The target is the oxygen sensor histidine kinase NreB from Herbaspirillum, possibly just one domain of it.

Target sequence: MLHDSISGDRHQEALSLAEKIREQERARIARDLHDELGAHLTGIKMALGQLRESLAQPAGMDKPLEHAQYAEKLIDEAGDAMHGIIDDLCPPIVEFGLAEALEWQSRMFTRQTGIVCRQRCAEGLEQLNEFEVISLFRIVREALNNVAKYAQAENATVTVEHDGQILTLRIEDDGRGFDPAAAARGGSGLGNMRRRAQALDGTLQLDTAPGKGTAIRVAVPVAH

Starting minibinder: MKELILNAYKRYSKNPTPENIYRMAFNWKLLKIMGLVTDEEFRKQMRYMKKLFVKAAKKEADQ

Here is the predicted structure of the unmutated complex.
Amino acid sequence: MLHDSISGDRHQEALSLAEKIREQERARIARDLHDELGAHLTGIKMALGQLRESLAQPAGMDKPLEHAQYAEKLIDEAGDAMHGIIDDLCPPIVEFGLAEALEWQSRMFTRQTGIVCRQRCAEGLEQLNEFEVISLFRIVREALNNVAKYAQAENATVTVEHDGQILTLRIEDDGRGFDPAAAARGGSGLGNMRRRAQALDGTLQLDTAPGKGTAIRVAVPVAH
Amino acid sequence: MKELILNAYKRYSKNPTPENIYRMAFNWKLLKIMGLVTDEEFRKQMRYMKKLFVKAAKKEADQ
């Protein structure tokens, strides 16, 4: 603060931006949790009501068993929804580290989309703190989501390199690309990815043209 | 509740594919969130599962 106010100002801006991103994420998660749990709880209540009516009848046990099975199915679905929200909020794979999280993300991406995704991570990523790991992971996840939605790609790569002071993250695909000027109005995750890079005091560059695929490059200072 | 989560963990640990190790990690995260394990226990298990995950992922890549 005393003499290098430019560096201190960018650090404070990054912390403020990180708080805003975190608050928006919490609000989104709270809405998703409320909506998903509310719907499942209502269904479970209705199924239990139907079970109660079936048990009041002298007929056999087929109807009560069907109602009990349906209630169990709804509980399982609520559990799956909760697991999805928790995975979105604080994915357990991030606890293993960035390289492991990206390996998992690439594997699941290929399984879900059929697009071959390979990852390459330099050694020495264990020095990253939790906020750096989760922020970079969420950038990759959003970039791969865009590949799935828009690229019509056959291949994607995720590359992480560093020189001890600057970490470079690249997400590339061999899809159709687009004109960046024409796509400026998209409700894409690009703004979110740029904000997450800024929260790490980094930058995001987009390199794309029609027929040339798309590359996202993120550069982040990682000197501790 | 802890017992149900741990029984699922035991099932996954018998076949440690990357997917099953991920499910083991999810179950331990749930235990931590619910306050049913200490931070120390959680970190110990995450380090163990990380080693299993790296090994399992390399094994599948070599096939």

All structures and binding effects here are model predictions, and experiments might show otherwise.

With leucine in place of the binder's Phe53, the mutant is predicted to bind worse than its parent, the starting design. Phe53, on helix 3, lies against target Ile93, Phe96, Glu100, Glu103 and Trp104. The mutant has no reliable pose, but leucine is probably too small to cover this patch. Phe53 stays.

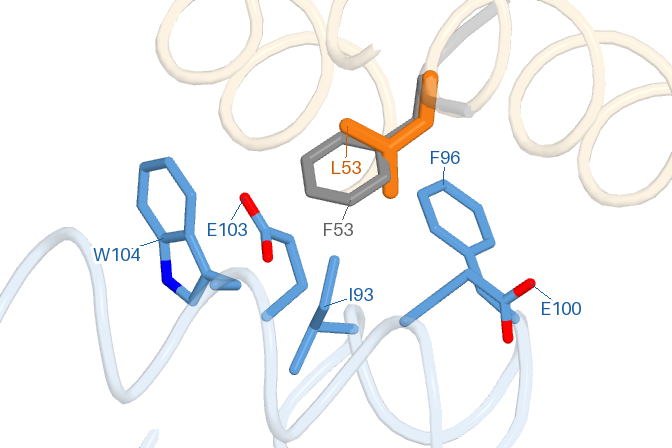
Leucine in place of Phe53, overlaid on the parent's pose near target Ile93, Phe96 and Trp104, with the old side chain gray, the new one orange and target residues blue. Each close-up shows one of several predicted models, with close polar atoms joined by dashes; the text follows the consensus of the predictions, so the two can differ.

Tyrosine in place of Phe26, on helix 2, leaves predicted binding about the same. Either ring rests on target His83, Ile86 and Pro92, and the added hydroxyl finds no partner. The parent is kept.

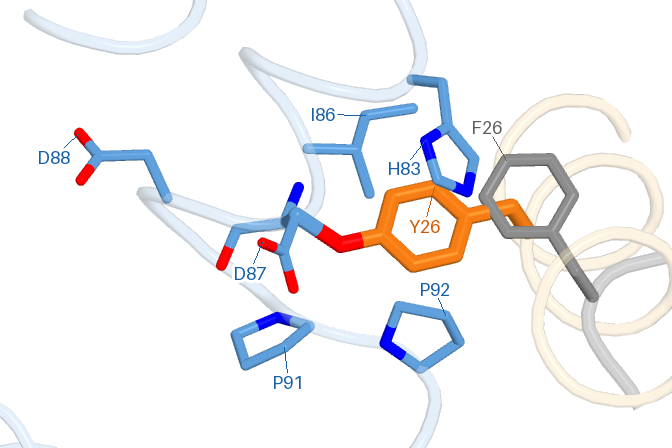
Tyrosine in place of Phe26, with target His83, Ile86, Asp87 and Pro92.

Aspartate in place of Tyr22 is a predicted loss. This helix 2 tyrosine hydrogen bonds to target Asp87 and packs against Pro92, Ile93 and Trp104. The mutant cannot be placed with confidence; removing the ring and bringing a negative charge toward Asp87 may both hurt. Tyr22 remains.

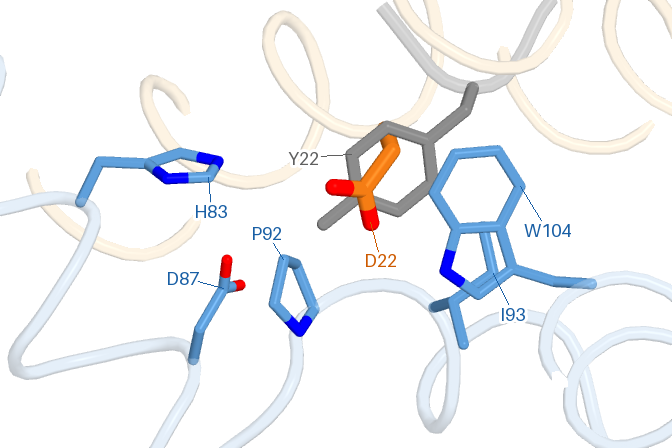
Aspartate in place of Tyr22, with target Asp87, Pro92, Ile93 and Trp104.

A mutant with histidine in place of Lys29 is predicted to bind worse and is dropped. From helix 2, the lysine runs along target Cys90 and Pro92 and forms a salt bridge with Glu95. Histidine's position is uncertain, but its shorter, stiffer side chain may be unable to follow that path.

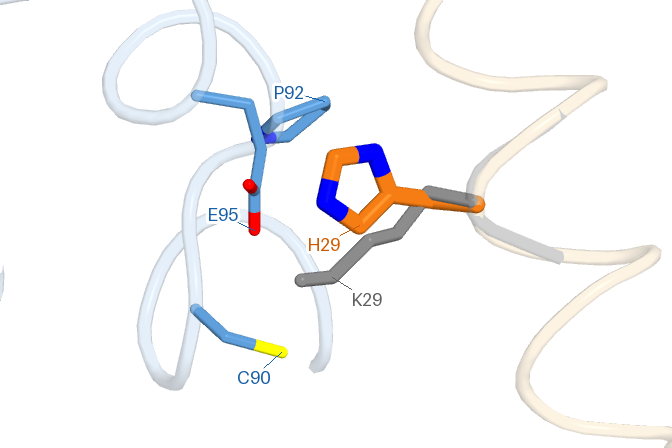
Histidine in place of Lys29, overlaid on the parent's pose beside target Cys90, Pro92 and Glu95.

Glutamate in place of both Lys29 and Val54 brings a large predicted loss. In the parent, Lys29 pairs with target Glu95, and Val54, on helix 3, touches target Glu100. Both changes therefore aim acid at acid, which suggests repulsion, though there is no dependable pose and their effects cannot be separated. Neither is kept.

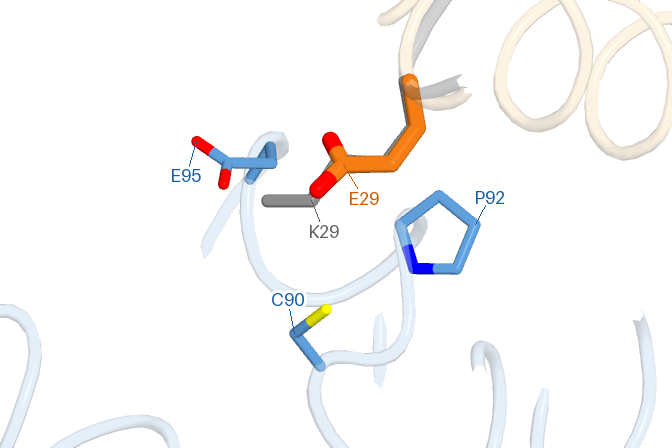
Glutamate in place of Lys29, overlaid on the parent's pose beside target Cys90, Pro92 and Glu95.

Tyrosine in place of Glu60, near the end of helix 3, makes little predicted difference. A salt bridge with target Arg107 gives way to a backbone hydrogen bond with the same residue, so that charge pair appears dispensable. The parent stands.

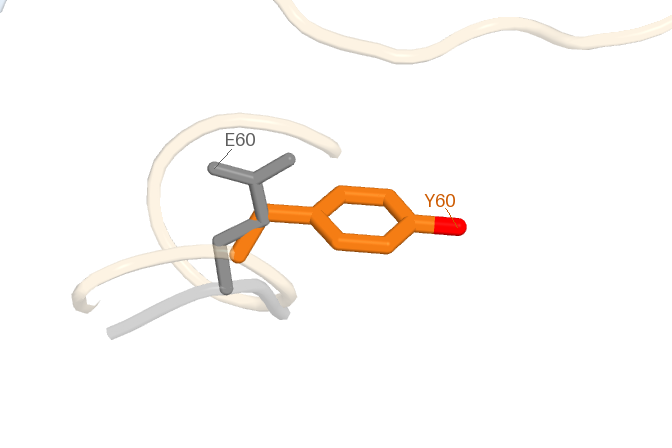
Tyrosine in place of Glu60, with the old binder overlaid on the new pose and no target residue near enough to draw.

With tyrosine in place of Phe53, the binder is predicted to bind better. The ring keeps its packing partners and adds hydrogen bonds to target Glu103 and the backbone of Trp104, while binder Glu19 picks up target Met108. A ring tipped with a hydroxyl seems to suit a greasy patch bordered by acids. This mutant becomes the parent.

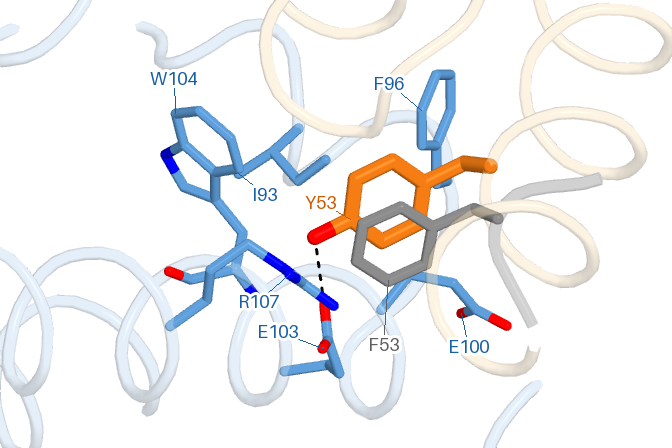
Tyrosine in place of Phe53, with target Ile93, Phe96, Glu103 and Trp104.

Valine in place of Ala57, a turn further along helix 3, gives a predicted gain and is carried forward. Both residues touch target Glu103, and the larger valine may fill the space more snugly. Elsewhere, binder Glu19 trades its contact with target Met108 for a salt bridge to Arg107, and binder Tyr53 loses its bond to the Trp104 backbone, so the source of the gain is uncertain.

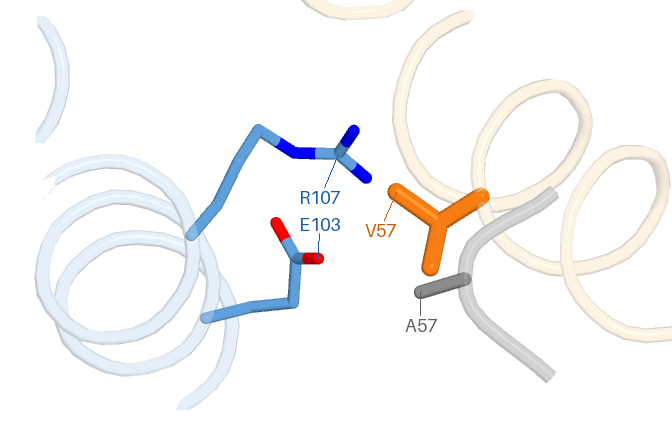
Valine in place of Ala57, with target Glu103 and Arg107.

Glutamate in place of Phe42, together with lysine in place of Met46, is predicted to bind worse. Both original helix 3 residues pack against target Glu95, and Met46 also meets Phe96. Lys46 preserves its position's contacts without forming a salt bridge, while Glu42 brings a like charge close to Glu95. Repulsion is a plausible cause, though neither change is tested alone. Both are discarded.

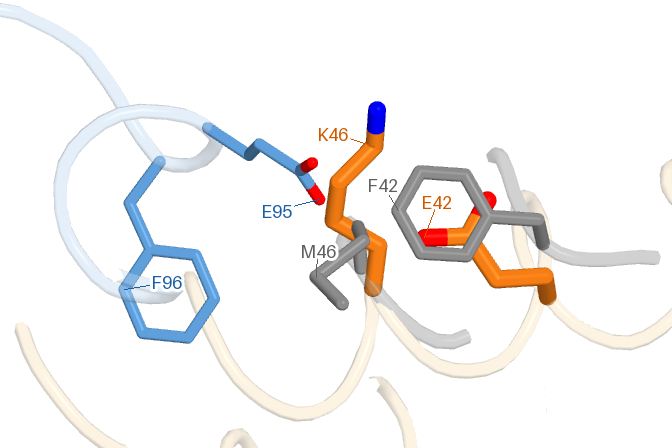
Glutamate in place of Phe42 and lysine in place of Met46, with target Glu95 and Phe96.

Arginine in place of Tyr53 causes a large predicted loss. Target Glu100 and Glu103 might seem to invite a positive charge, but the tyrosine also covers Ile93, Phe96 and Trp104. No trustworthy pose emerges, and arginine is presumably a poor substitute for the ring on that hydrophobic surface. Tyr53 stays.

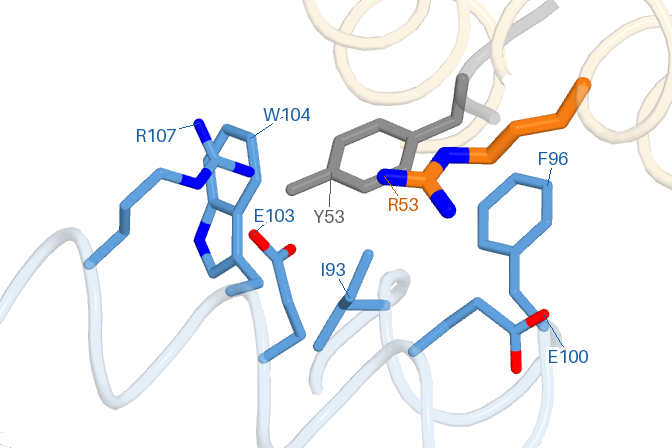
Arginine in place of Tyr53, with target Phe96, Glu100, Glu103 and Trp104.

Predicted binding holds roughly level with valine in place of Glu19, on helix 2. Valine still touches target Trp104 but gives up the salt bridges to Arg107 and Arg111, and binder Phe26 slips away from target Met82. These charge pairs apparently add little, perhaps because water competes for them. The parent is unchanged.

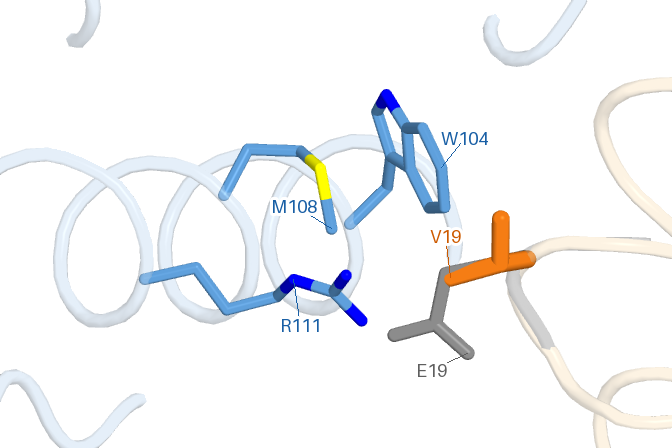
Valine in place of Glu19, with the old binder overlaid on the new pose near target Trp104, Met108 and Arg111.

Glutamine in place of both Phe26 and Leu30 yields a predicted gain. Phe26 packs on target Met82, His83, Ile86 and Pro92, and Leu30 on Ile86. In the mutant, Gln26 keeps His83 and Pro92 and hydrogen bonds to Asp87, while Gln30 lies on Met82 and Ile86 and hydrogen bonds to His83. Binder Lys29 and Ile33 also settle against target Ile86. The amides seem to satisfy the polar groups on this target helix while preserving its packing. Credit goes to the pair, which joins the parent.

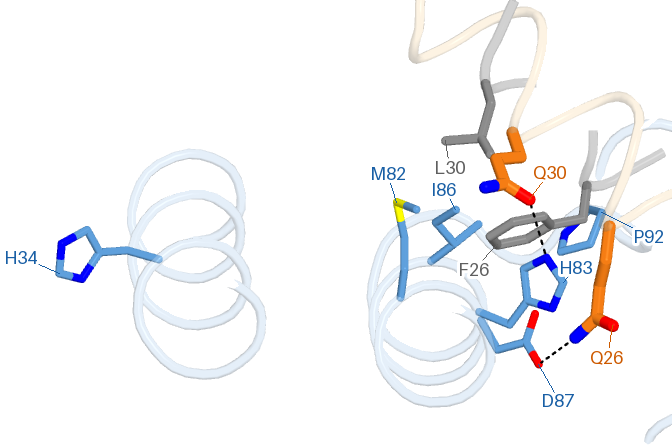
Glutamine in place of Phe26 and Leu30, with target Met82, His83, Ile86 and Asp87.

Methionine in place of Arg23 has no clear predicted effect. Neither side chain at this helix 2 position makes lasting contact with the target, and Arg23 is retained.

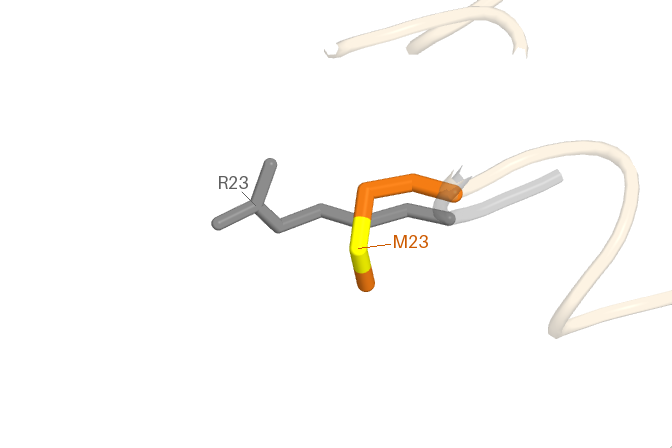
Methionine in place of Arg23, with no target residue near enough to draw.

With phenylalanine in place of Met46, the mutant is predicted to bind about as well as the parent. The ring keeps methionine's contacts with target Glu95 and Phe96 and also reaches Pro92. There seems to be room for more bulk but little reward for it, and Met46 stays.

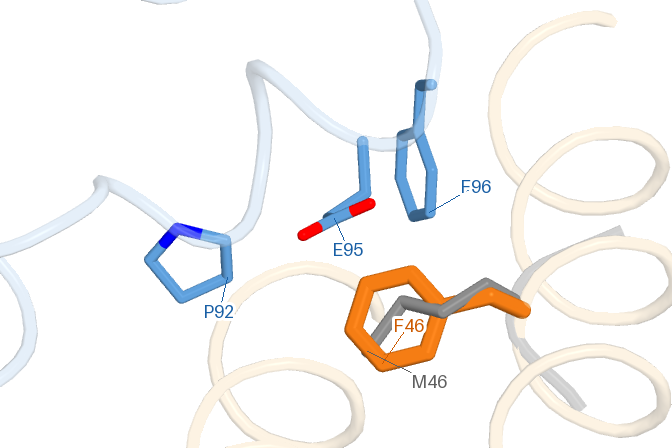
Phenylalanine in place of Met46, with target Pro92, Glu95 and Phe96.

Leucine in place of Tyr53 is predicted to bind far worse. It holds only target Phe96 and Trp104, losing Ile93, Glu100 and the hydrogen bond to Glu103. On helix 2, binder Ile21 and Ala25 leave target Phe96, and binder Glu19 leaves Trp104. A new salt bridge from binder Lys50 to target Glu100 does not compensate. The ring at position 53 appears to help seat both helices, and it is kept.

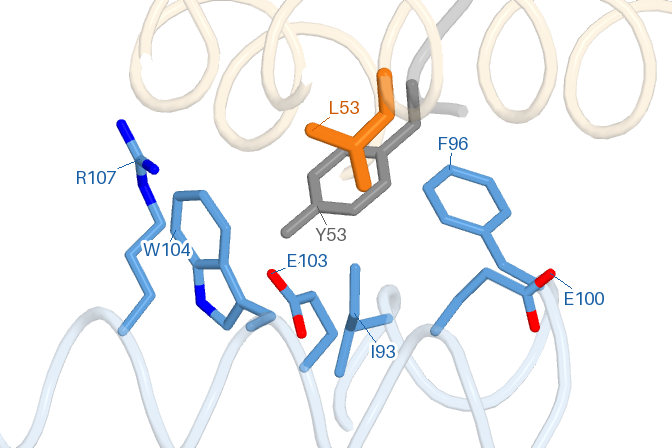
Leucine in place of Tyr53, with target Ile93, Phe96, Glu103 and Trp104.

Phenylalanine in place of Tyr22, combined with methionine in place of Lys29, comes out about even in predicted binding. Phe22 keeps target Ile93 and Trp104 but loses Pro92 and the hydrogen bond to Asp87. Met29 keeps target Ile86 and Cys90, adds Pro92 and packs against Glu95 without a salt bridge. The changes could offset each other, but a ring at 22 and a long, flexible chain at 29 may matter more than their polar tips. The parent is retained.

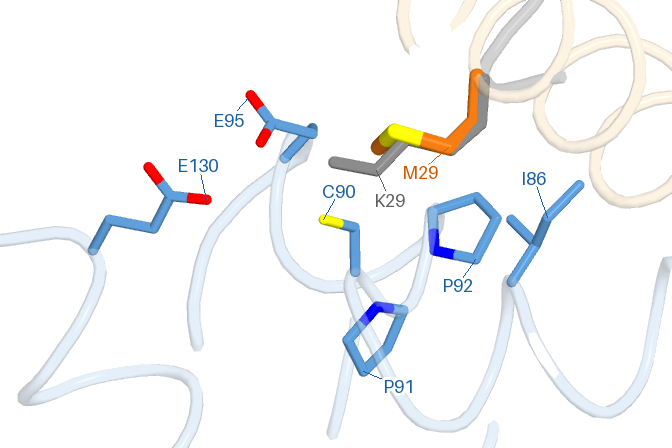
Methionine in place of Lys29, with target Ile86, Cys90, Pro92 and Glu95.

Lysine in place of Pro18, along with phenylalanine in place of Tyr53, produces a large predicted loss. Pro18, on helix 2, rests on target Arg107; Lys18 pairs with Glu103 but puts a positive charge beside that arginine. Phe53 lacks tyrosine's hydrogen bond to Glu103 and packs only on Ile93 and Phe96. Binder Glu19, Met46 and Val54 also lose contacts, with target Arg107, Phe96 and Glu100 respectively. The earlier advantage of tyrosine over phenylalanine suggests that the missing hydroxyl contributes, but the lysine's share is unknown. Both changes are dropped.

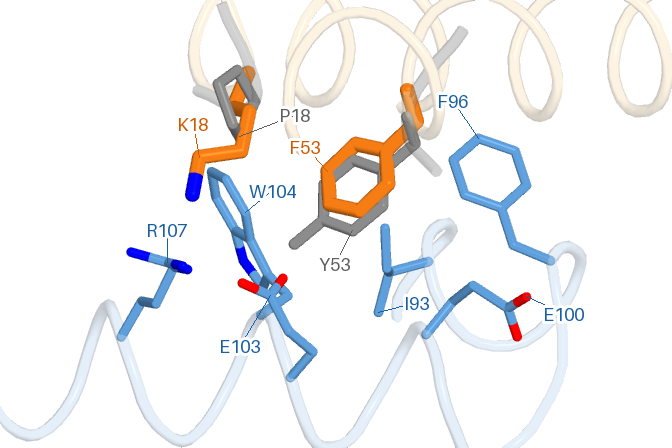
Lysine in place of Pro18 and phenylalanine in place of Tyr53, with target Phe96, Glu103, Trp104 and Arg107.

The best design carries Gln26, Gln30, Tyr53 and Val57. It has a confidently modelled interface and is predicted to bind far better than the starting design.

Final sequence: MKELILNAYKRYSKNPTPENIYRMAQNWKQLKIMGLVTDEEFRKQMRYMKKLYVKAVKKEADQ

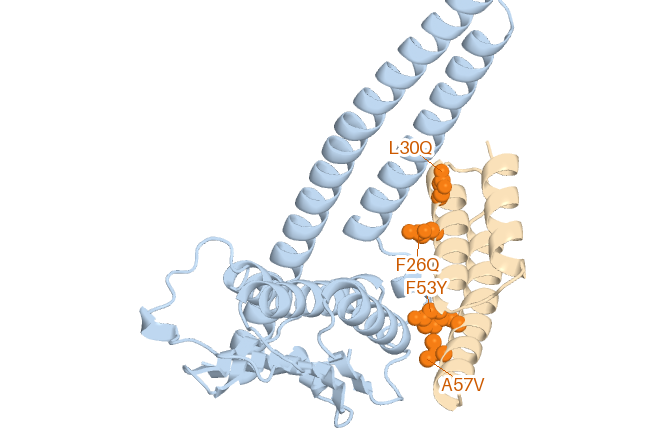
The final complex, with the target pale blue, the binder pale orange and side chains that differ from the start as orange spheres.

For this target, the predictions favor aromatic rings over the patch formed by Ile93, Phe96 and Trp104: one at binder position 22, and at 53 a tyrosine that also bonds to target Glu103. They favor valine over alanine at 57, paired glutamines at 26 and 30 facing target His83 and Asp87, and a long, flexible side chain at 29. Binder positions 19, 23, 46 and 60 each tolerate the substitution tried there alone. The changes to avoid are leucine or arginine at 53, aspartate at 22 and histidine at 29. On the less certain evidence of double mutants, the predictions also disfavor acids facing target Glu95 or Glu100 and a positive charge at binder position 18, beside target Arg107.